# Changing a minibinder against ATG1 kinase

The binder covers a mixed surface of helices and loops, where aromatic and aliphatic side chains lie among charged ones. The target is the kinase domain of the serine/threonine-protein kinase ATG1 from Sclerotinia sclerotiorum.

Target sequence: FTINEEIGKGSFATVYRGTHVPSGSLVAIKSVNLGRLNKKLKDNLYVEIEILKSLHHPHIVALMDCRESTSHIHLMMEYCELGDLSYFIKKRDKLADNPSLFDMIRKYPMPVDGGLNQVVVRHFFKQLSSAMEFLRDRDFVHRDVKPQNLLLIPSPDWMAKSKNGPEAMKASKESIVPMVGINSLPMLKLADFGFARSLPSTSLAETLCGSPLYMAPEILRYEKYDARADLWSIGTVLYEMMTGKPPFRAANHVELLRKIEQNEDEIRFPSKTVFSRDLKDIARRFLKKRPEDRITFPEYFAHPVV

Starting minibinder, 74 residues: QDINIKDLTQRELGIYLMTYFVKYLAQEFLLDDDEIIKIIEQLKEIAKQSKNKDDLTERFVKFLKEMFDFFKNQ

Here is the predicted structure of the unmutated complex.
Amino acid sequence: FTINEEIGKGSFATVYRGTHVPSGSLVAIKSVNLGRLNKKLKDNLYVEIEILKSLHHPHIVALMDCRESTSHIHLMMEYCELGDLSYFIKKRDKLADNPSLFDMIRKYPMPVDGGLNQVVVRHFFKQLSSAMEFLRDRDFVHRDVKPQNLLLIPSPDWMAKSKNGPEAMKASKESIVPMVGINSLPMLKLADFGFARSLPSTSLAETLCGSPLYMAPEILRYEKYDARADLWSIGTVLYEMMTGKPPFRAANHVELLRKIEQNEDEIRFPSKTVFSRDLKDIARRFLKKRPEDRITFPEYFAHPVV
Amino acid sequence: QDINIKDLTQRELGIYLMTYFVKYLAQEFLLDDDEIIKIIEQLKEIAKQSKNKDDLTERFVKFLKEMFDFFKNQ
């Protein structure tokens, strides 16, 4: 593999676009600095890497290989050329500049006052929900679900018609779970997946250092949490896809928690767009302050929107 | 972040200081989740025992110094 340009940064890692030299295929390379890891943490990292290599889902970013140097470990990840969902939401007026997105914009025009077209919202939400169901079936908790961790590739229809430029490297094993959603729309892939143990990119330390906008209130209060914290984060992502903004906004953790606690679980959708009742219903059921009041996982995965 | 500390309640000050101290220790010593959870539980217990904001701050700073020395000598 060769490392090309930087495409992102995290607390412990830098992400580059790279090339698999034998095939010329594109990859994403997550370079983890080993200089501060002791032997125990490094051994734990290798165990986590082997687990990640075994996970195959059409809506989860694949880990294809890893390479160790004297100073870094390089994780060879599936390359997602359309970037992340945060960019899609924030720069929705620029999406037609990409040829692979022109038909989406023409067929599913974006709402005037923010957010994504409801067909596109449902499409991405189904794909996120498929990934989340796969993780829940395996008792995993993500802890950092946010638009920046939801990456996008061109639609299957576009990829079947187009042979422009280097192709993204494909995972060596196919998933037994089928793709969901609409073949003419981009495909969503959950990234920065880790286990609730010791993978540095998804550790508790990295969660606490991340953006508070998507954190469940129990995490902001430093309380015990479980997989139901992901339900809150999923709800914030759905809300942002619908409206263009997170449901609660603040400059810091304390102000954010204050706003959430002062809200009487009354989630409003201030927009000229008329949202369907089912979308508003599930978003409200995710965004309950108390984990026990949130939609249950069986109810979530049986919901009409899923 | 620029927060006016004088305007925080004692509970809010505890959350603010806990966030800052846990972030600092975890990054400086690359703590795992179990170590971070233990530190959080100890800080929560200290917060319950603190009489006011000045007492809370003094106890948290003392705890931070002790933990820094402990991990530095590992």

All structures and binding effects here are computed rather than measured. Each design is compared with its parent, the best design so far. Residues are the binder's unless marked as the target's.

## Design 1: M18I

What does M18I do to binding?

Result: Enhanced binding is predicted, and this design becomes the parent.

In helix 1, isoleucine rests against target Y222, as methionine does in the starting design. Elsewhere, I37 gains packing against target L204, and K44 against target Y222. The stiffer, branched side chain may help seat both helices.

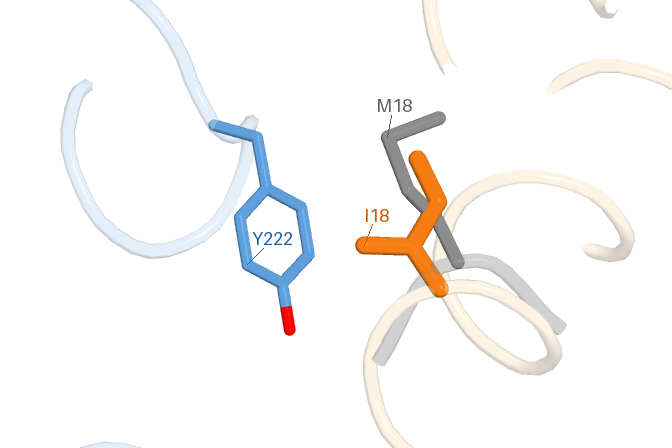
M18I beside target Y222, with the old side chain gray, the new one orange and target residues blue. Throughout, dashed lines are the polar contacts of just the one model drawn; only those that persist from model to model count as bonds in the text.

## Design 2: D32N/I40L

Would D32N/I40L make a stronger or weaker candidate?

Result: Far weaker, the prediction suggests. Neither change is kept.

The parent's loop residue D32 forms a salt bridge with target K40 and touches target L41, while I40 in helix 2 meets target Y222. The variant cannot be placed reliably. Lost charge, altered shape or both could be responsible.

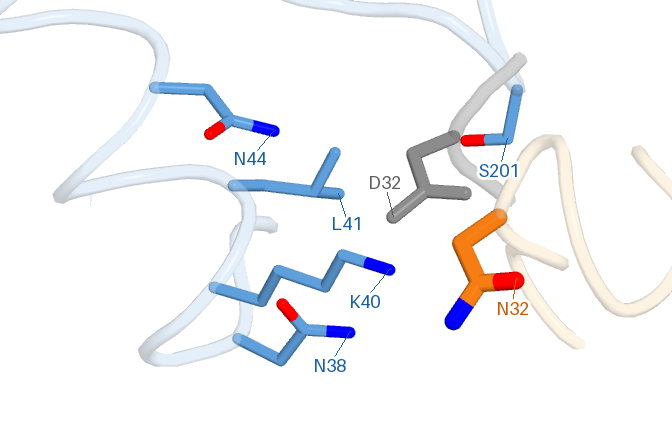
D32N near target K40 and L41.

## Design 3: E12R

Is E12R expected to increase affinity?

Result: No; a large decrease is expected, so the parent stays.

E12 in helix 1 lies against target V254 and pairs with target R258. Arginine probably turns that attraction into repulsion, though there is no dependable pose to confirm it.

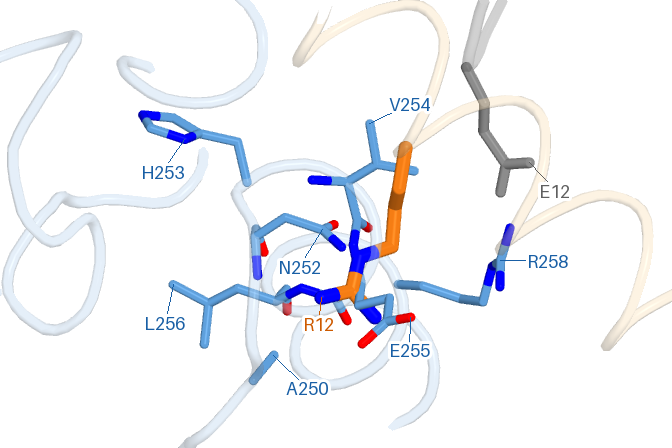
E12R laid onto the parent's pose, near target V254 and R258.

## Design 4: L8N

Is L8N a help, a hindrance or neither?

Result: A major hindrance to predicted binding. Leucine stays.

Loop residue L8 only grazes target V254 and R258, yet the variant finds no convincing placement. Such light contacts hardly explain the loss; leucine may support the binder's own fold.

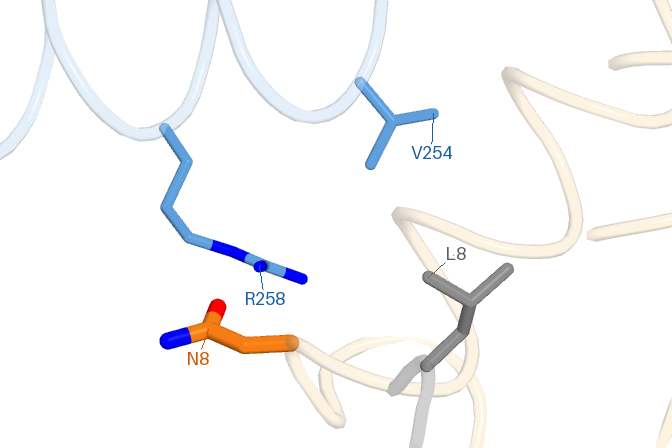
L8N laid onto the parent's pose, near target V254 and R258.

## Design 5: L8Y/E12K

How does L8Y/E12K affect binding?

Result: Greatly reduced binding is predicted, and both changes are dropped.

The variant's placement is uncertain. Lysine, like arginine before it, puts positive charge where the parent's E12 pairs with target R258. Tyrosine may also fit poorly in place of L8, but the effects cannot be separated.

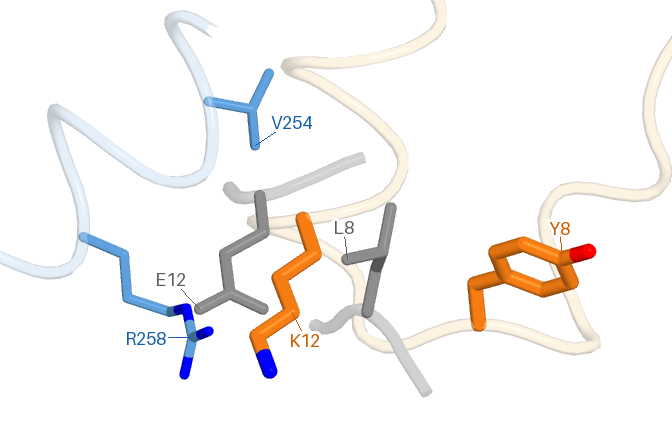
L8Y/E12K near target V254 and R258.

## Design 6: R11E/L43T

Would R11E/L43T bind more strongly or more weakly?

Result: More weakly, as modelled. The parent stands.

R11 in helix 1 bridges to target E261 while sitting near the like charge of target R221. Glutamate loses the bridge and merely brushes target R221, which I15 now contacts. The lost bridge may matter, but so may L43T in helix 2, although neither residue there steadily touches the target.

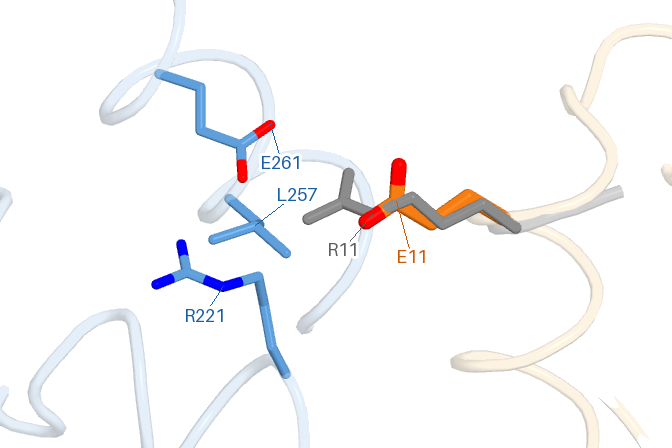
R11E near target R221 and E261.

## Design 7: L30T

Should L30T raise affinity?

Result: No; little difference is expected, and it is not kept.

Loop residue L30 lies against target F12 and R36, whereas the smaller threonine skims target R36 and L41. D33 and I37 also lose packing against target L204. The contacts do not explain why this costs so little.

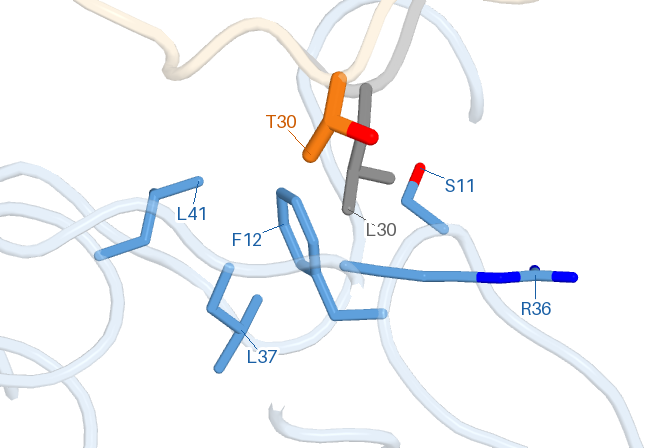
L30T near target F12, R36 and L41.

## Design 8: D33A

What is the verdict on D33A: help, hindrance or neither?

Result: Neither, really, for predicted binding. D33 stays.

In helix 2, D33 pairs with target R143, touches target L204 and hydrogen-bonds to its backbone. Alanine only grazes target S201, and the binder shifts. I36 and I37 lose their packing, while T19 gains a hydrogen bond to target H253 and the binder's Y20 meets target C209. These gains may offset the losses.

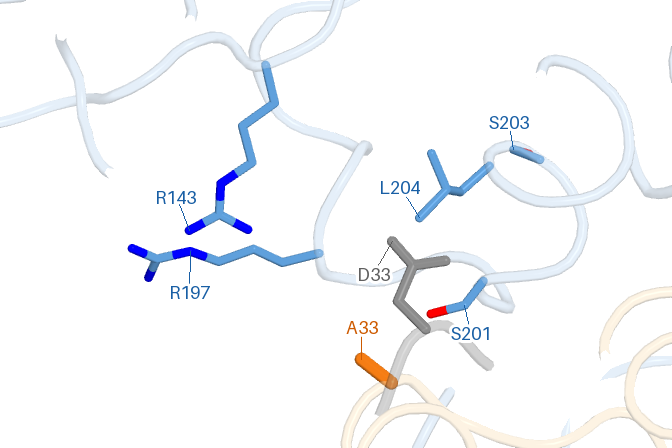
D33A near target R143, S201 and L204.

## Design 9: Q1S/L30I

What is the binding consequence of Q1S/L30I?

Result: Enhanced binding is predicted, and both changes carry forward.

At the N terminus, serine gives up glutamine's faint contact with target A251 and N252. In the loop, I30 trades leucine's packing against target F12 and R36 for a light touch on target R36 and L41. These contacts do not explain the gain, and neither change can be credited alone.

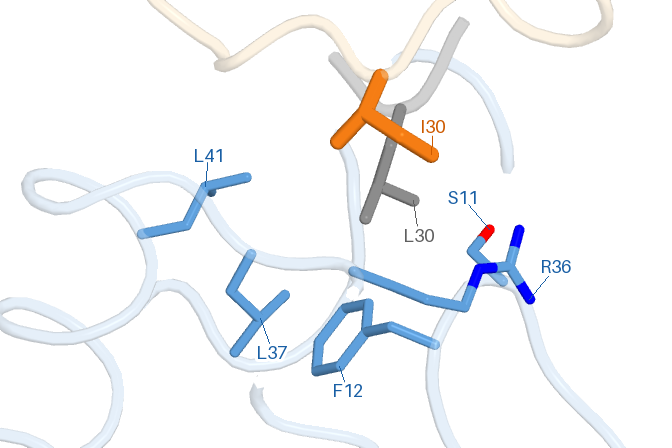
L30I near target F12, R36 and L41.

## Design 10: V22I/I36V

Is V22I/I36V a stronger or weaker candidate?

Result: Stronger, by prediction. It becomes the parent.

V22 in helix 1 has no steady target contact, but the longer isoleucine reaches target A205. In helix 2, the shorter V36 still meets target L204 and A205. T19 gains a backbone hydrogen bond with target Y222. Moving bulk between the helices may improve their joint fit.

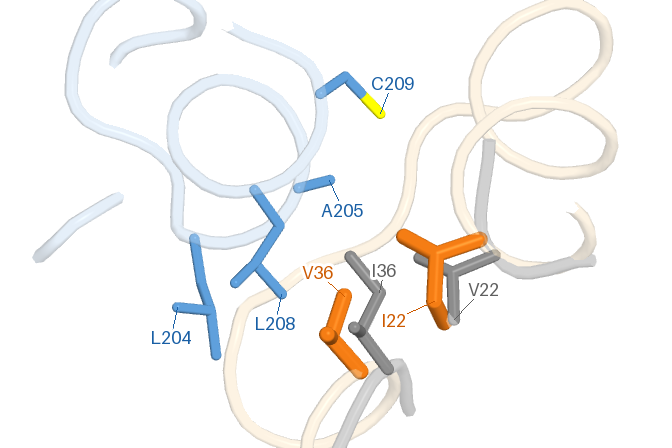
V22I/I36V near target L204 and A205.

## Design 11: R11N/D33W

Is R11N/D33W expected to improve affinity?

Result: No; a large decrease is expected. Both changes are dropped.

N11 loses the bridge to target E261. W33 contacts target R143, P200 and Y225 but gives up aspartate's salt bridges to target R143 and R197 and its hydrogen bond to the backbone of target L204. Further along helix 2, V36 loses its packing against target L204 and A205, and the binder's I37 also comes away from target L204. New contacts from I15, T19 and A26 apparently cannot compensate.

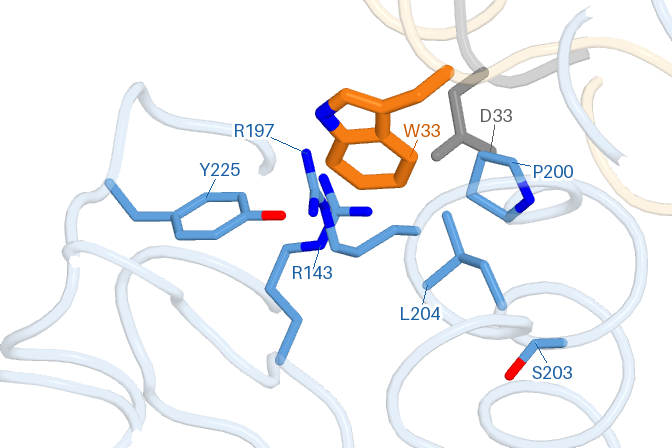
D33W near target R143, R197, P200 and Y225.

## Design 12: K23Q/I37W

Does K23Q/I37W help, hinder or do neither?

Result: Neither, in the prediction. The parent remains.

Q23 in helix 1 touches target C209 as the parent's lysine does. W37 in helix 2 keeps isoleucine's contact with target L204 and adds target Y222, E223 and Y225, without evident benefit.

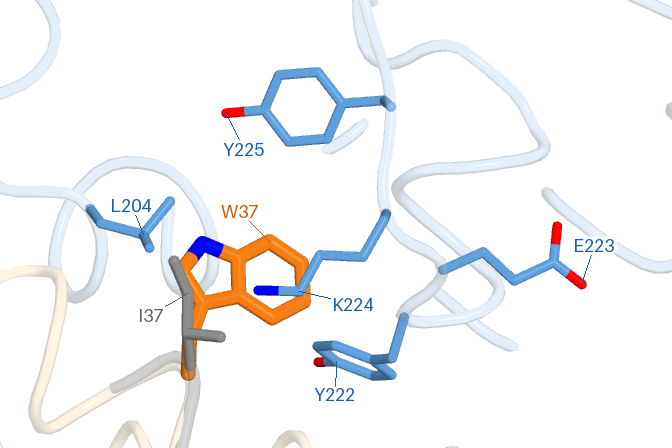
I37W near target L204, Y222, E223 and Y225.

## Design 13: I37W

What does I37W alone do to binding?

Result: Essentially unaltered binding is predicted, so I37 stays.

Tryptophan again extends from target L204 to target E223 and Y225, and the binder's I22 gains contact with target C209. Together with design 12, this suggests that I37W and K23Q are each roughly neutral.

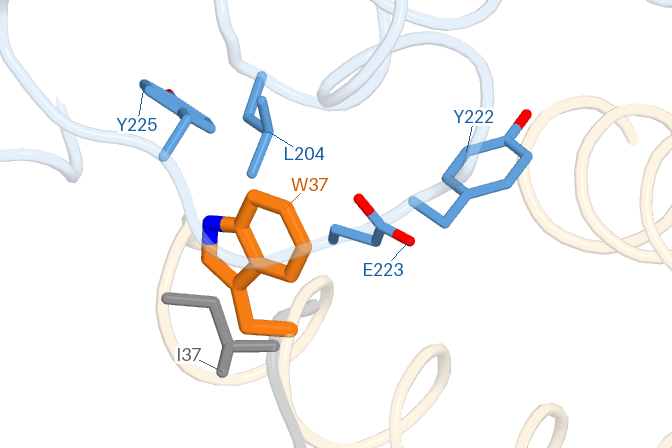
I37W near target L204, E223 and Y225.

## Design 14: R11M/I18V

Would R11M/I18V strengthen or weaken binding?

Result: Weaken it, as modelled. Neither change is kept.

M11 loses the bridge to target E261 and makes no steady contact. V18 still meets target Y222, and I15 gains contact with target V254. The missing bridge is a plausible cause, though valine's smaller size may contribute.

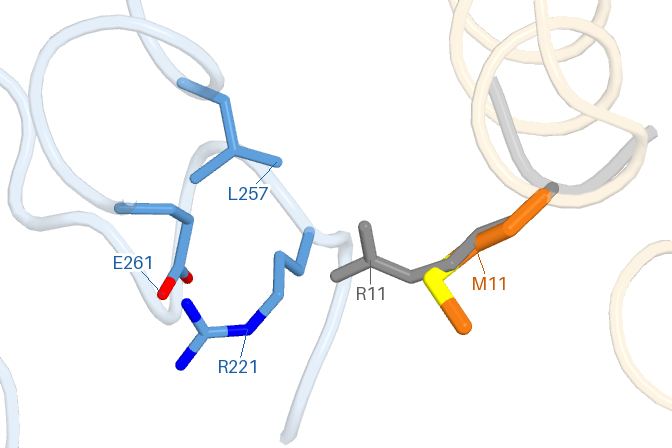
R11M near target R221 and E261.

## Design 15: I3E/I22E

Should I3E/I22E increase affinity?

Result: No; a large decrease is expected, and the parent is retained.

Loop residue I3 rests against target N252, and I22 against target A205. With both as glutamate, no reliable pose emerges. Burying a charge beside target A205 is probably costly, but I3E may share the blame.

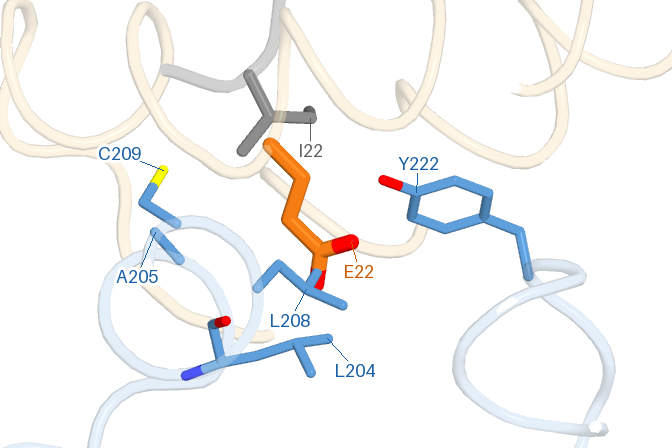
I22E laid onto the parent's pose, near target L204, A205 and L208.

## The final design: Q1S/M18I/V22I/L30I/I36V

Design 10 is the best overall. It is predicted to bind far better than the start, with moderate confidence in the modelled interface.

Final sequence: SDINIKDLTQRELGIYLITYFIKYLAQEFILDDDEVIKIIEQLKEIAKQSKNKDDLTERFVKFLKEMFDFFKNQ

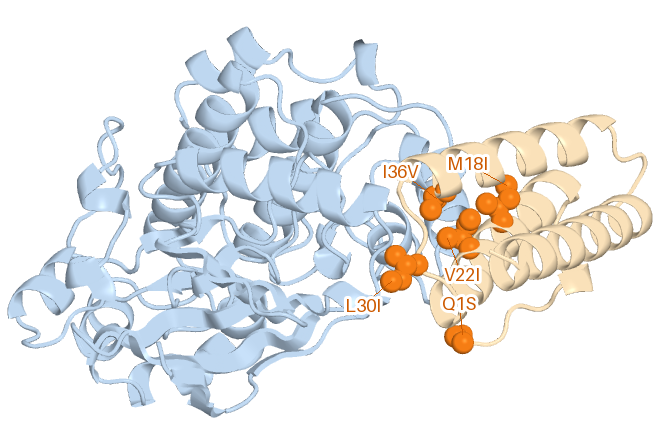
The final complex, with the target pale blue, the binder pale orange and side chains that differ from the start as orange spheres.

## What this target wants

The predictions favor branched, nonpolar side chains over the target's hydrophobic patches: I15, I18 and I40 against target Y222, and the binder's I22, V36 and I37 over target L204 and A205. T19 and K44 add hydrogen bonds to target Y222, while in the final model I30 covers target F12, R36 and L41. Of the retained changes, only M18I is tried in isolation.

Around this packing, the predictions favor complementary charges: E12 for target R258, R11 for target E261, and D32 and D34 for target K40. The evidence is clearest for E12, since R11 and D32 change only alongside other residues and D34 is untested. D33 pairs with target R143 and R197, although alanine is tolerated with a shifted pose.

The predictions argue against positive charge at position 12, asparagine in place of L8 and, less directly, removing R11, placing tryptophan at 33 or putting glutamate at 3 and 22. Extra bulk at 37 touches more of the target without improving predicted binding.